The starting design is a nanobody aimed at a DUF2505 domain-containing protein from Algiphilus.

Target sequence (possibly one domain of the protein): MKHSMQSRYPASKAVVLRMFADRAFHERKLTHMGIESFEVLEHSAEDGRFRIKVARDVPVNLPGLKKASGSSRVVHTEDWDLEAGTAAISAEPKGMPLEMWCDARIVDDGDDACVVHYDWEIKASVPVVGRKLEKFVASDMESRAADEVKAGCRFLDDYR

Starting nanobody: QVQLQQSGGGLVQAGGSLRLSCAASGRGFEGKNMGWFRQAPGKEREFVGGISALDDSTTYADSVRGRFTISRDDAKATVYLQMNSLKPEDTAVYYCATAAFYLPVTEERYYKIWGQGTQVTVSS

Predicted starting complex, target first:
Amino acid sequence: MKHSMQSRYPASKAVVLRMFADRAFHERKLTHMGIESFEVLEHSAEDGRFRIKVARDVPVNLPGLKKASGSSRVVHTEDWDLEAGTAAISAEPKGMPLEMWCDARIVDDGDDACVVHYDWEIKASVPVVGRKLEKFVASDMESRAADEVKAGCRFLDDYR
Amino acid sequence: QVQLQQSGGGLVQAGGSLRLSCAASGRGFEGKNMGWFRQAPGKEREFVGGISALDDSTTYADSVRGRFTISRDDAKATVYLQMNSLKPEDTAVYYCATAAFYLPVTEERYYKIWGQGTQVTVSS
Repeated sequence: MKHSMQSRYPASKAVVLRMFADRAFHERKLTHMGIESFEVLEHSAEDGRFRIKVARDVPVNLPGLKKASGSSRVVHTEDWDLEAGTAAISAEPKGMPLEMWCDARIVDDGDDACVVHYDWEIKASVPVVGRKLEKFVASDMESRAADEVKAGCRFLDDYR
Repeated sequence: QVQLQQSGGGLVQAGGSLRLSCAASGRGFEGKNMGWFRQAPGKEREFVGGISALDDSTTYADSVRGRFTISRDDAKATVYLQMNSLKPEDTAVYYCATAAFYLPVTEERYYKIWGQGTQVTVSS
């Protein structure tokens, strides 16, 4: 399933990229969103690229999918080309029949704002219910996007 | 962001029935677990029942099982709590709330968006 989303920030592309390319921002965002258990597995910033890999635990209860119920470890990776303002993003919920990838790009919207475009692909490997699961994941992403933008805006002034 | 609007409360005699409604507005009602909670005066808020988005399975607290029924109308973006055989002990403010479809339905801490609450009073 393909799913496109946009998030608007009240700062230039350069400011928002500076924030996204800071490991401390990713950690503070998770804490602000109430995620207390996370681990940075990989982090690098070199040659105009920023890469971060974060694992977090999510309590999971999926009726009818017993093997997927219980705590799930979600591995989230971002790999930014800072000059281009583009990224490859993935999310891998361990033990769930889900694969999620995203191409992201930031575009200026005047002098004091930008829009981040997210082009997601969501693939569920579950017979019968796979499309319903993909739709629900997409809907959950939409619901969380507003909270993620609010969290980003809370720290945005530190990067101006 | 989803917003929840509750209706249907009031005063009823013991043995009577009420139906509470919880209507969602905004995007994202589809694919949400829905829960009903209640808080009696001087008590902690407690789980009443919930409905899973994935398969519409329902779970009830022992104190209401067999008397209360949860249903969902996706076309109207509305969840209902049908309360039958009401007792004075059911007197409380009732709240509906939403959680992500993959989270447990029985635990209050996973519910982020809450309705405003509606009073149910059951007289002897």

Residues are numbered sequentially along each chain, not by an antibody scheme. All structures and binding outcomes here are computed, and none was measured in a lab.

The nanobody's CDR3 lies along the target's V58 to L62 stretch. Binder Y102 makes a backbone hydrogen bond with target N61, while binder L103, P104 and Y110 gather around target P59. Binder F101 and, from CDR2, L54 cover a hydrophobic patch between target L62 and the helix carrying F136. CDR1 hydrogen-bonds to target S139 and S143. Each variant is compared with the reference, the best design so far.

## Positions 55, 102 and 110

What does D55G+Y102R+Y110G do? Predicted binding is much weaker. In the reference, D55 touches target P63, Y102 lies against V58 and Y110 against P59, but the variant cannot be placed reliably. Losing both aromatic rings may strip too much cover from this nonpolar stretch, though the mutations cannot be judged separately.

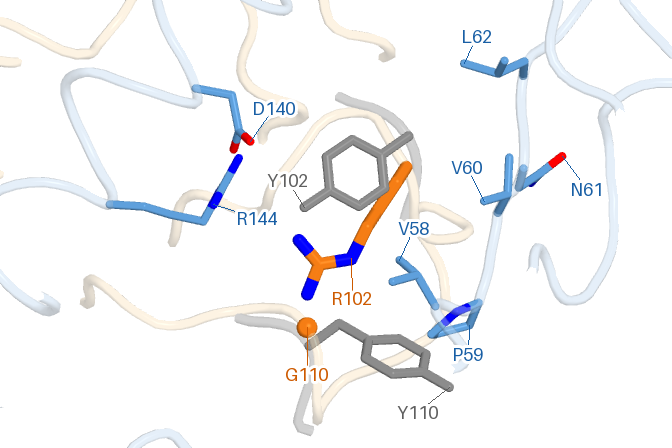
Y102R and Y110G overlaid on the reference pose near V58, P59 and N61, with old side chains gray, new ones orange and target residues blue. Each close-up shows one of several predicted models, with close polar atoms joined by dashes; some don't hold up in repeat predictions, and the text doesn't count them.

## Position 54

How does L54W fare? It is a better predicted binder and becomes the reference. The leucine touched target L62, K132 and F136. Tryptophan keeps these, along with the backbone hydrogen bond to K132, and also reaches P63, L65, V129 and L133. Its broad ring system probably fills a hydrophobic hollow that leucine only partly occupied.

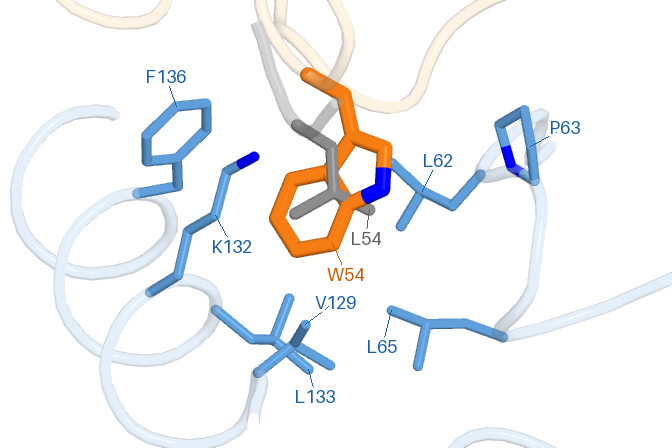
L54W among target L62, P63, L65, V129, K132, L133 and F136.

## Positions 28, 101 and 102

What about G28T+F101L+Y102G? Predicted affinity falls sharply, and no dependable pose emerges. G28 had no lasting contact, but F101 sat among target L62, L133, F136, V137 and D140, and Y102 lay along V58, V60 and L62. Shrinking one ring and deleting its neighbor plausibly hollows out the center of the interface.

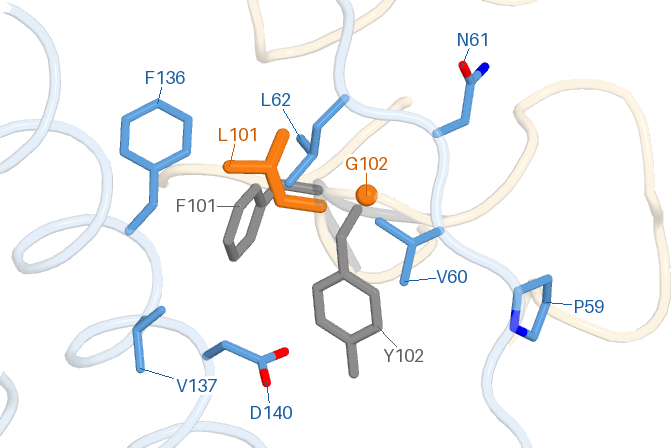
F101L and Y102G overlaid on the reference pose near target V60, L62 and F136.

## Positions 55 and 104

Does D55P+P104K change anything? Predicted binding is about the same, so the reference stays. P55 settles against target P63, which the aspartate only grazed, while K104 gives up the proline's contact with P59 and just brushes N61. W54 also loses its backbone hydrogen bond, as other contacts appear elsewhere. The gains and losses may cancel.

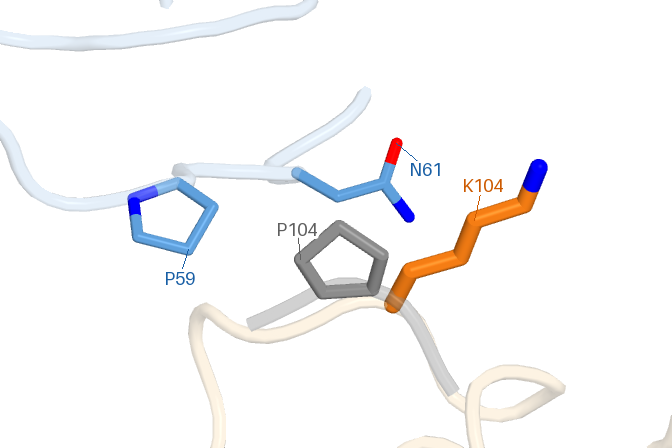
P104K beside target P59 and N61.

## Positions 101 and 102

What happens with F101M+Y102V? The result is a large predicted loss, with no trustworthy placement on the target. Both replacements are hydrophobic, so greasiness alone seems insufficient around target L62 and F136. Flexible methionine and short valine probably cannot reproduce the broad, flat surfaces of the rings.

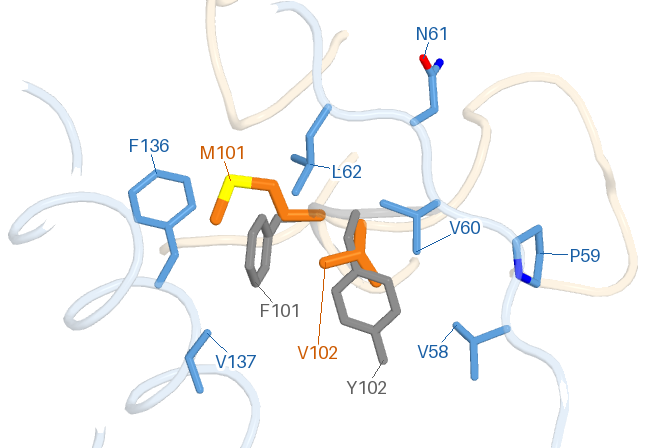
F101M and Y102V overlaid on the reference pose near target V60, L62 and F136.

## Positions 56 and 103

And D56G+L103I? Predicted affinity rises, and both mutations are carried forward. Position 56 makes no lasting contact before or after, and isoleucine rests on target P59 as leucine did. Neighboring P104 now also meets V60 and N61. The branched isoleucine may seat the loop better, but the contacts do not reveal which mutation helps.

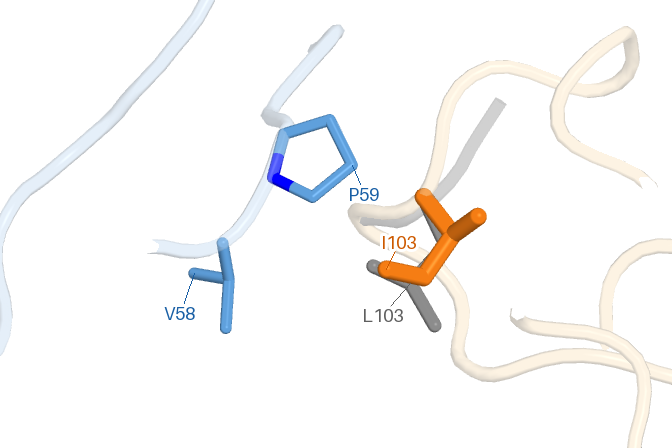
L103I beside target V58 and P59.

## Positions 100, 102 and 104

How does A100L+Y102I+P104Q compare? It is a far poorer predicted binder whose pose is uncertain. A100 only grazed target D140, Y102 covered V60 and L62, and P104 lay along P59 to N61. Putting leucine beside an acid, losing the ring and loosening the loop could each contribute. Since P104 was replaced earlier without a net cost, the other mutations look more suspect.

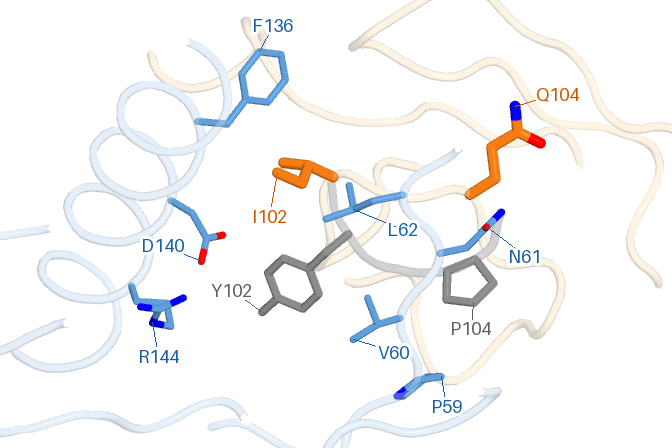
Y102I and P104Q overlaid on the reference pose near target P59, V60, N61 and L62.

## Positions 53, 101 and 103

What comes of A53L+F101R+I103L? Predicted affinity decreases steeply, and the binding position becomes unreliable. A53 just brushed target F136, so leucine might crowd it, while I103L restores a residue that previously sat against P59. The likeliest problem is F101R, which puts a charge where a ring met target L62, L133, F136 and V137.

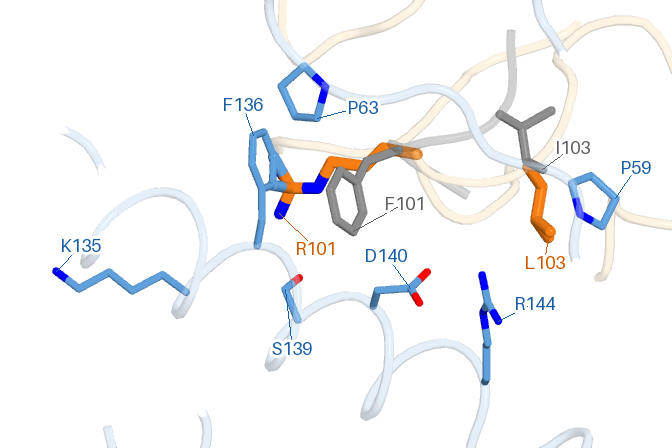
F101R and I103L, with target P59, F136 and D140 among the residues shown.

## Positions 32, 99 and 100

What is the effect of K32A+A99I+A100S? This is a predicted gain, and the variant becomes the reference. S100 hydrogen-bonds to target D140 and R144, where alanine offered only a glancing touch. A32 loses the lysine's hydrogen bond to S143, and position 99 stays out of contact. Elsewhere, binder Q1 engages target A146 and D147, while I103 eases away from P59. A small hydroxyl suits the charged pair, making serine an appealing explanation, though it is not tested alone.

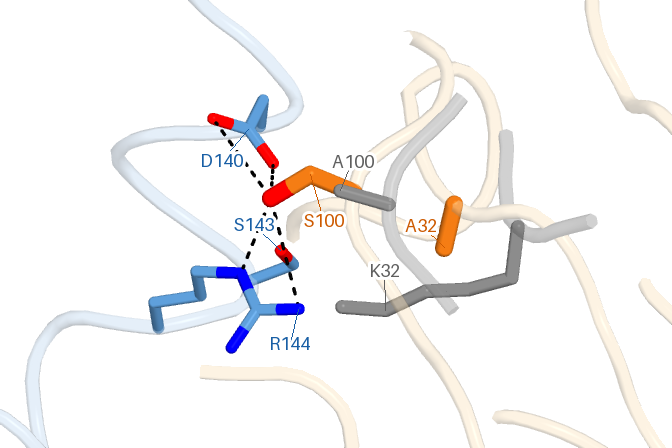
A100S and K32A near target D140, S143 and R144.

## Position 27

Does R27S matter? Predicted affinity holds steady, and the mutation is not kept. Arginine lay against target E142 and formed a salt bridge with it, whereas serine makes a hydrogen bond. A polar partner appears to be enough here.

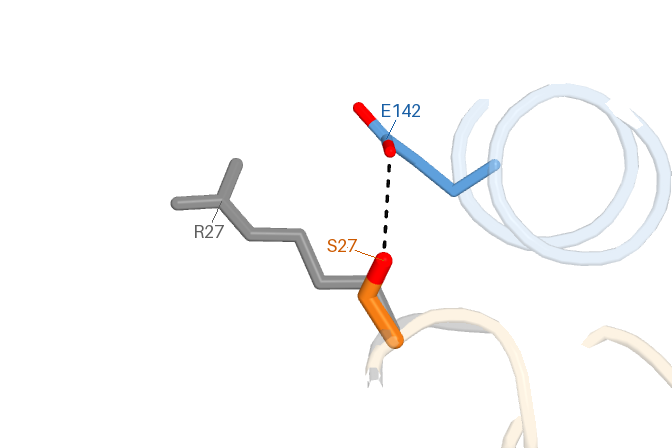
R27S beside target E142.

## Position 31

What does G31R bring? Predicted binding is essentially unchanged, so glycine stays. Its backbone hydrogen-bonded to target S139. Arginine also bonds to S139 and lies against K135 and F136, but binder Q1 loses its hold on A146 and D147. Added contact in one place may be offset in another.

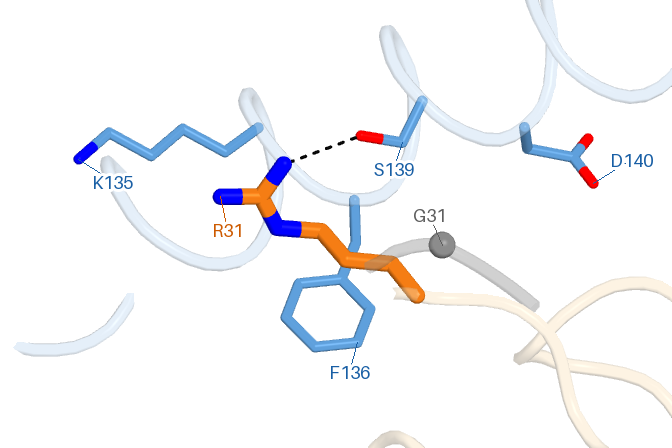
G31R near target K135, F136, S139 and D140.

## Positions 54, 100 and 109

Where does W54L+S100A+R109E land? Predicted binding is far weaker, and the pose shifts. L54 no longer reaches target L65 or L133, A100 loses the hydrogen bonds to D140 and R144, and E109 loses arginine's salt bridge to E36. The first loss fits the earlier benefit of tryptophan, and glutamate may also be repelled by E36.

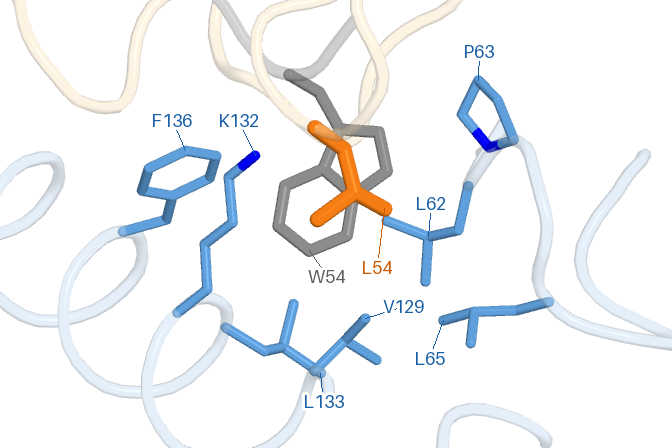
W54L among target L62, L65, K132, L133 and F136.

## Positions 27 and 101

How about R27H+F101P? Predicted affinity drops a long way, leaving no credible pose. R27 paired with target E142, but it has already given way to serine without harm. That points toward F101P: proline constrains the backbone and is unlikely to span the patch from target L62 to V137.

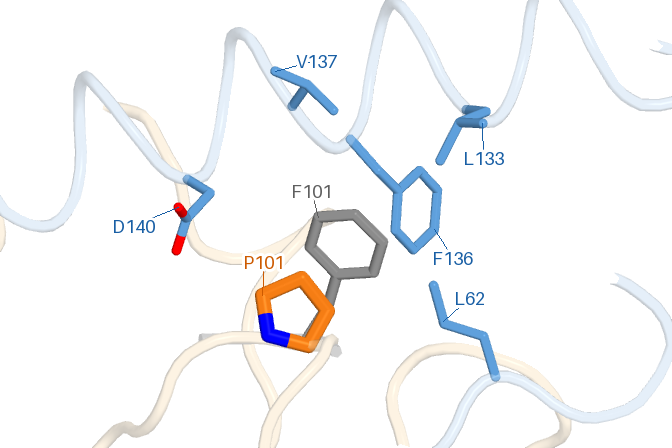
F101P overlaid on the reference pose near target L62, L133, F136 and V137.

## Position 109

What follows from R109N? Predicted affinity stays level, and the reference is retained. Asparagine makes no lasting contact, so the salt bridge to target E36 disappears at no apparent cost. Losing that bridge therefore probably does not explain the earlier drop with W54L+S100A+R109E, although an opposing charge remains a separate question.

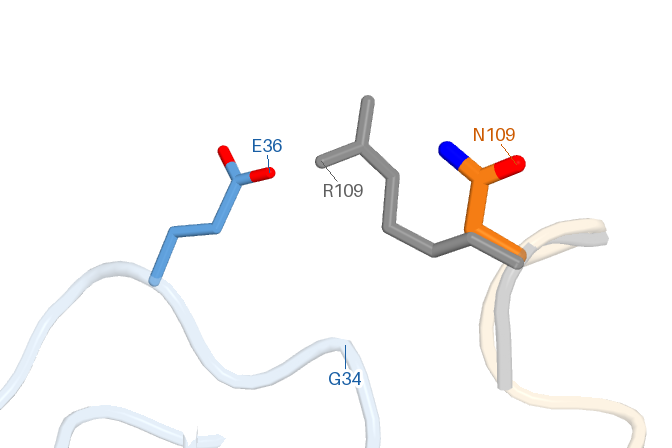
R109N near target G34 and E36.

## Positions 103 and 110

What does I103R+Y110V do? It is a much poorer predicted binder and cannot be positioned with confidence. I103 lightly touched target P59, and Y110 rested against it. Aromatic rings stack well on proline, so a shorter valine and a nearby charge plausibly spoil this nonpolar contact.

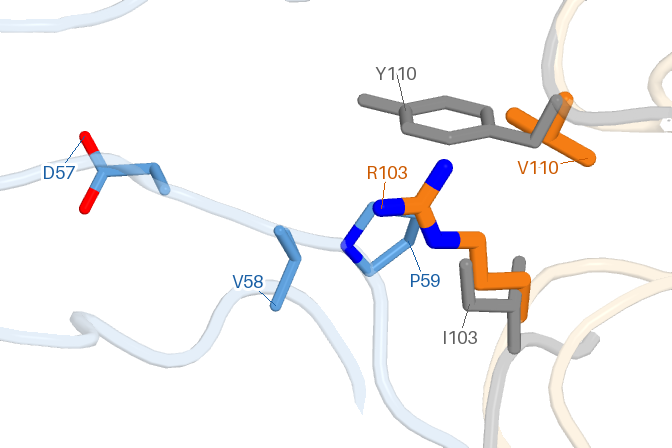
I103R and Y110V overlaid on the reference pose near target D57, V58 and P59.

## What this target wants

The best design overall carries K32A+L54W+D56G+A99I+A100S+L103I. Its predicted binding is far stronger than the starting design's, and its interface is modelled with confidence.

Final nanobody: QVQLQQSGGGLVQAGGSLRLSCAASGRGFEGANMGWFRQAPGKEREFVGGISAWDGSTTYADSVRGRFTISRDDAKATVYLQMNSLKPEDTAVYYCATISFYIPVTEERYYKIWGQGTQVTVSS

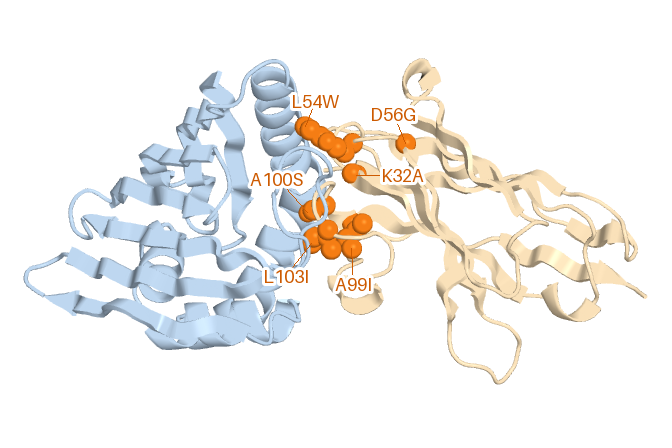
The final complex, with the target pale blue, the binder pale orange and side chains that differ from the start as orange spheres.

The predictions favor an aromatic core on the binder. W54, the only gain traced to a single mutation, fills the hollow around target L62, L65 and L133. F101 covers the adjoining patch at F136 and V137, Y102 lies along V60 and L62 while its backbone pairs with N61, and Y110 rests on P59. Every variant replacing F101, Y102 or Y110 brings a large predicted loss, though always in company with other mutations.

Around that core, the predictions lean toward a small hydrogen-bonding residue at binder position 100, facing target D140 and R144, and a nonpolar one at 103. Binder positions 27, 31 and 109 tolerate some change, and the salt bridges from R27 and R109 each appear dispensable. The changes to avoid are those that shrink the aromatic side chains or put charge into the hydrophobic core.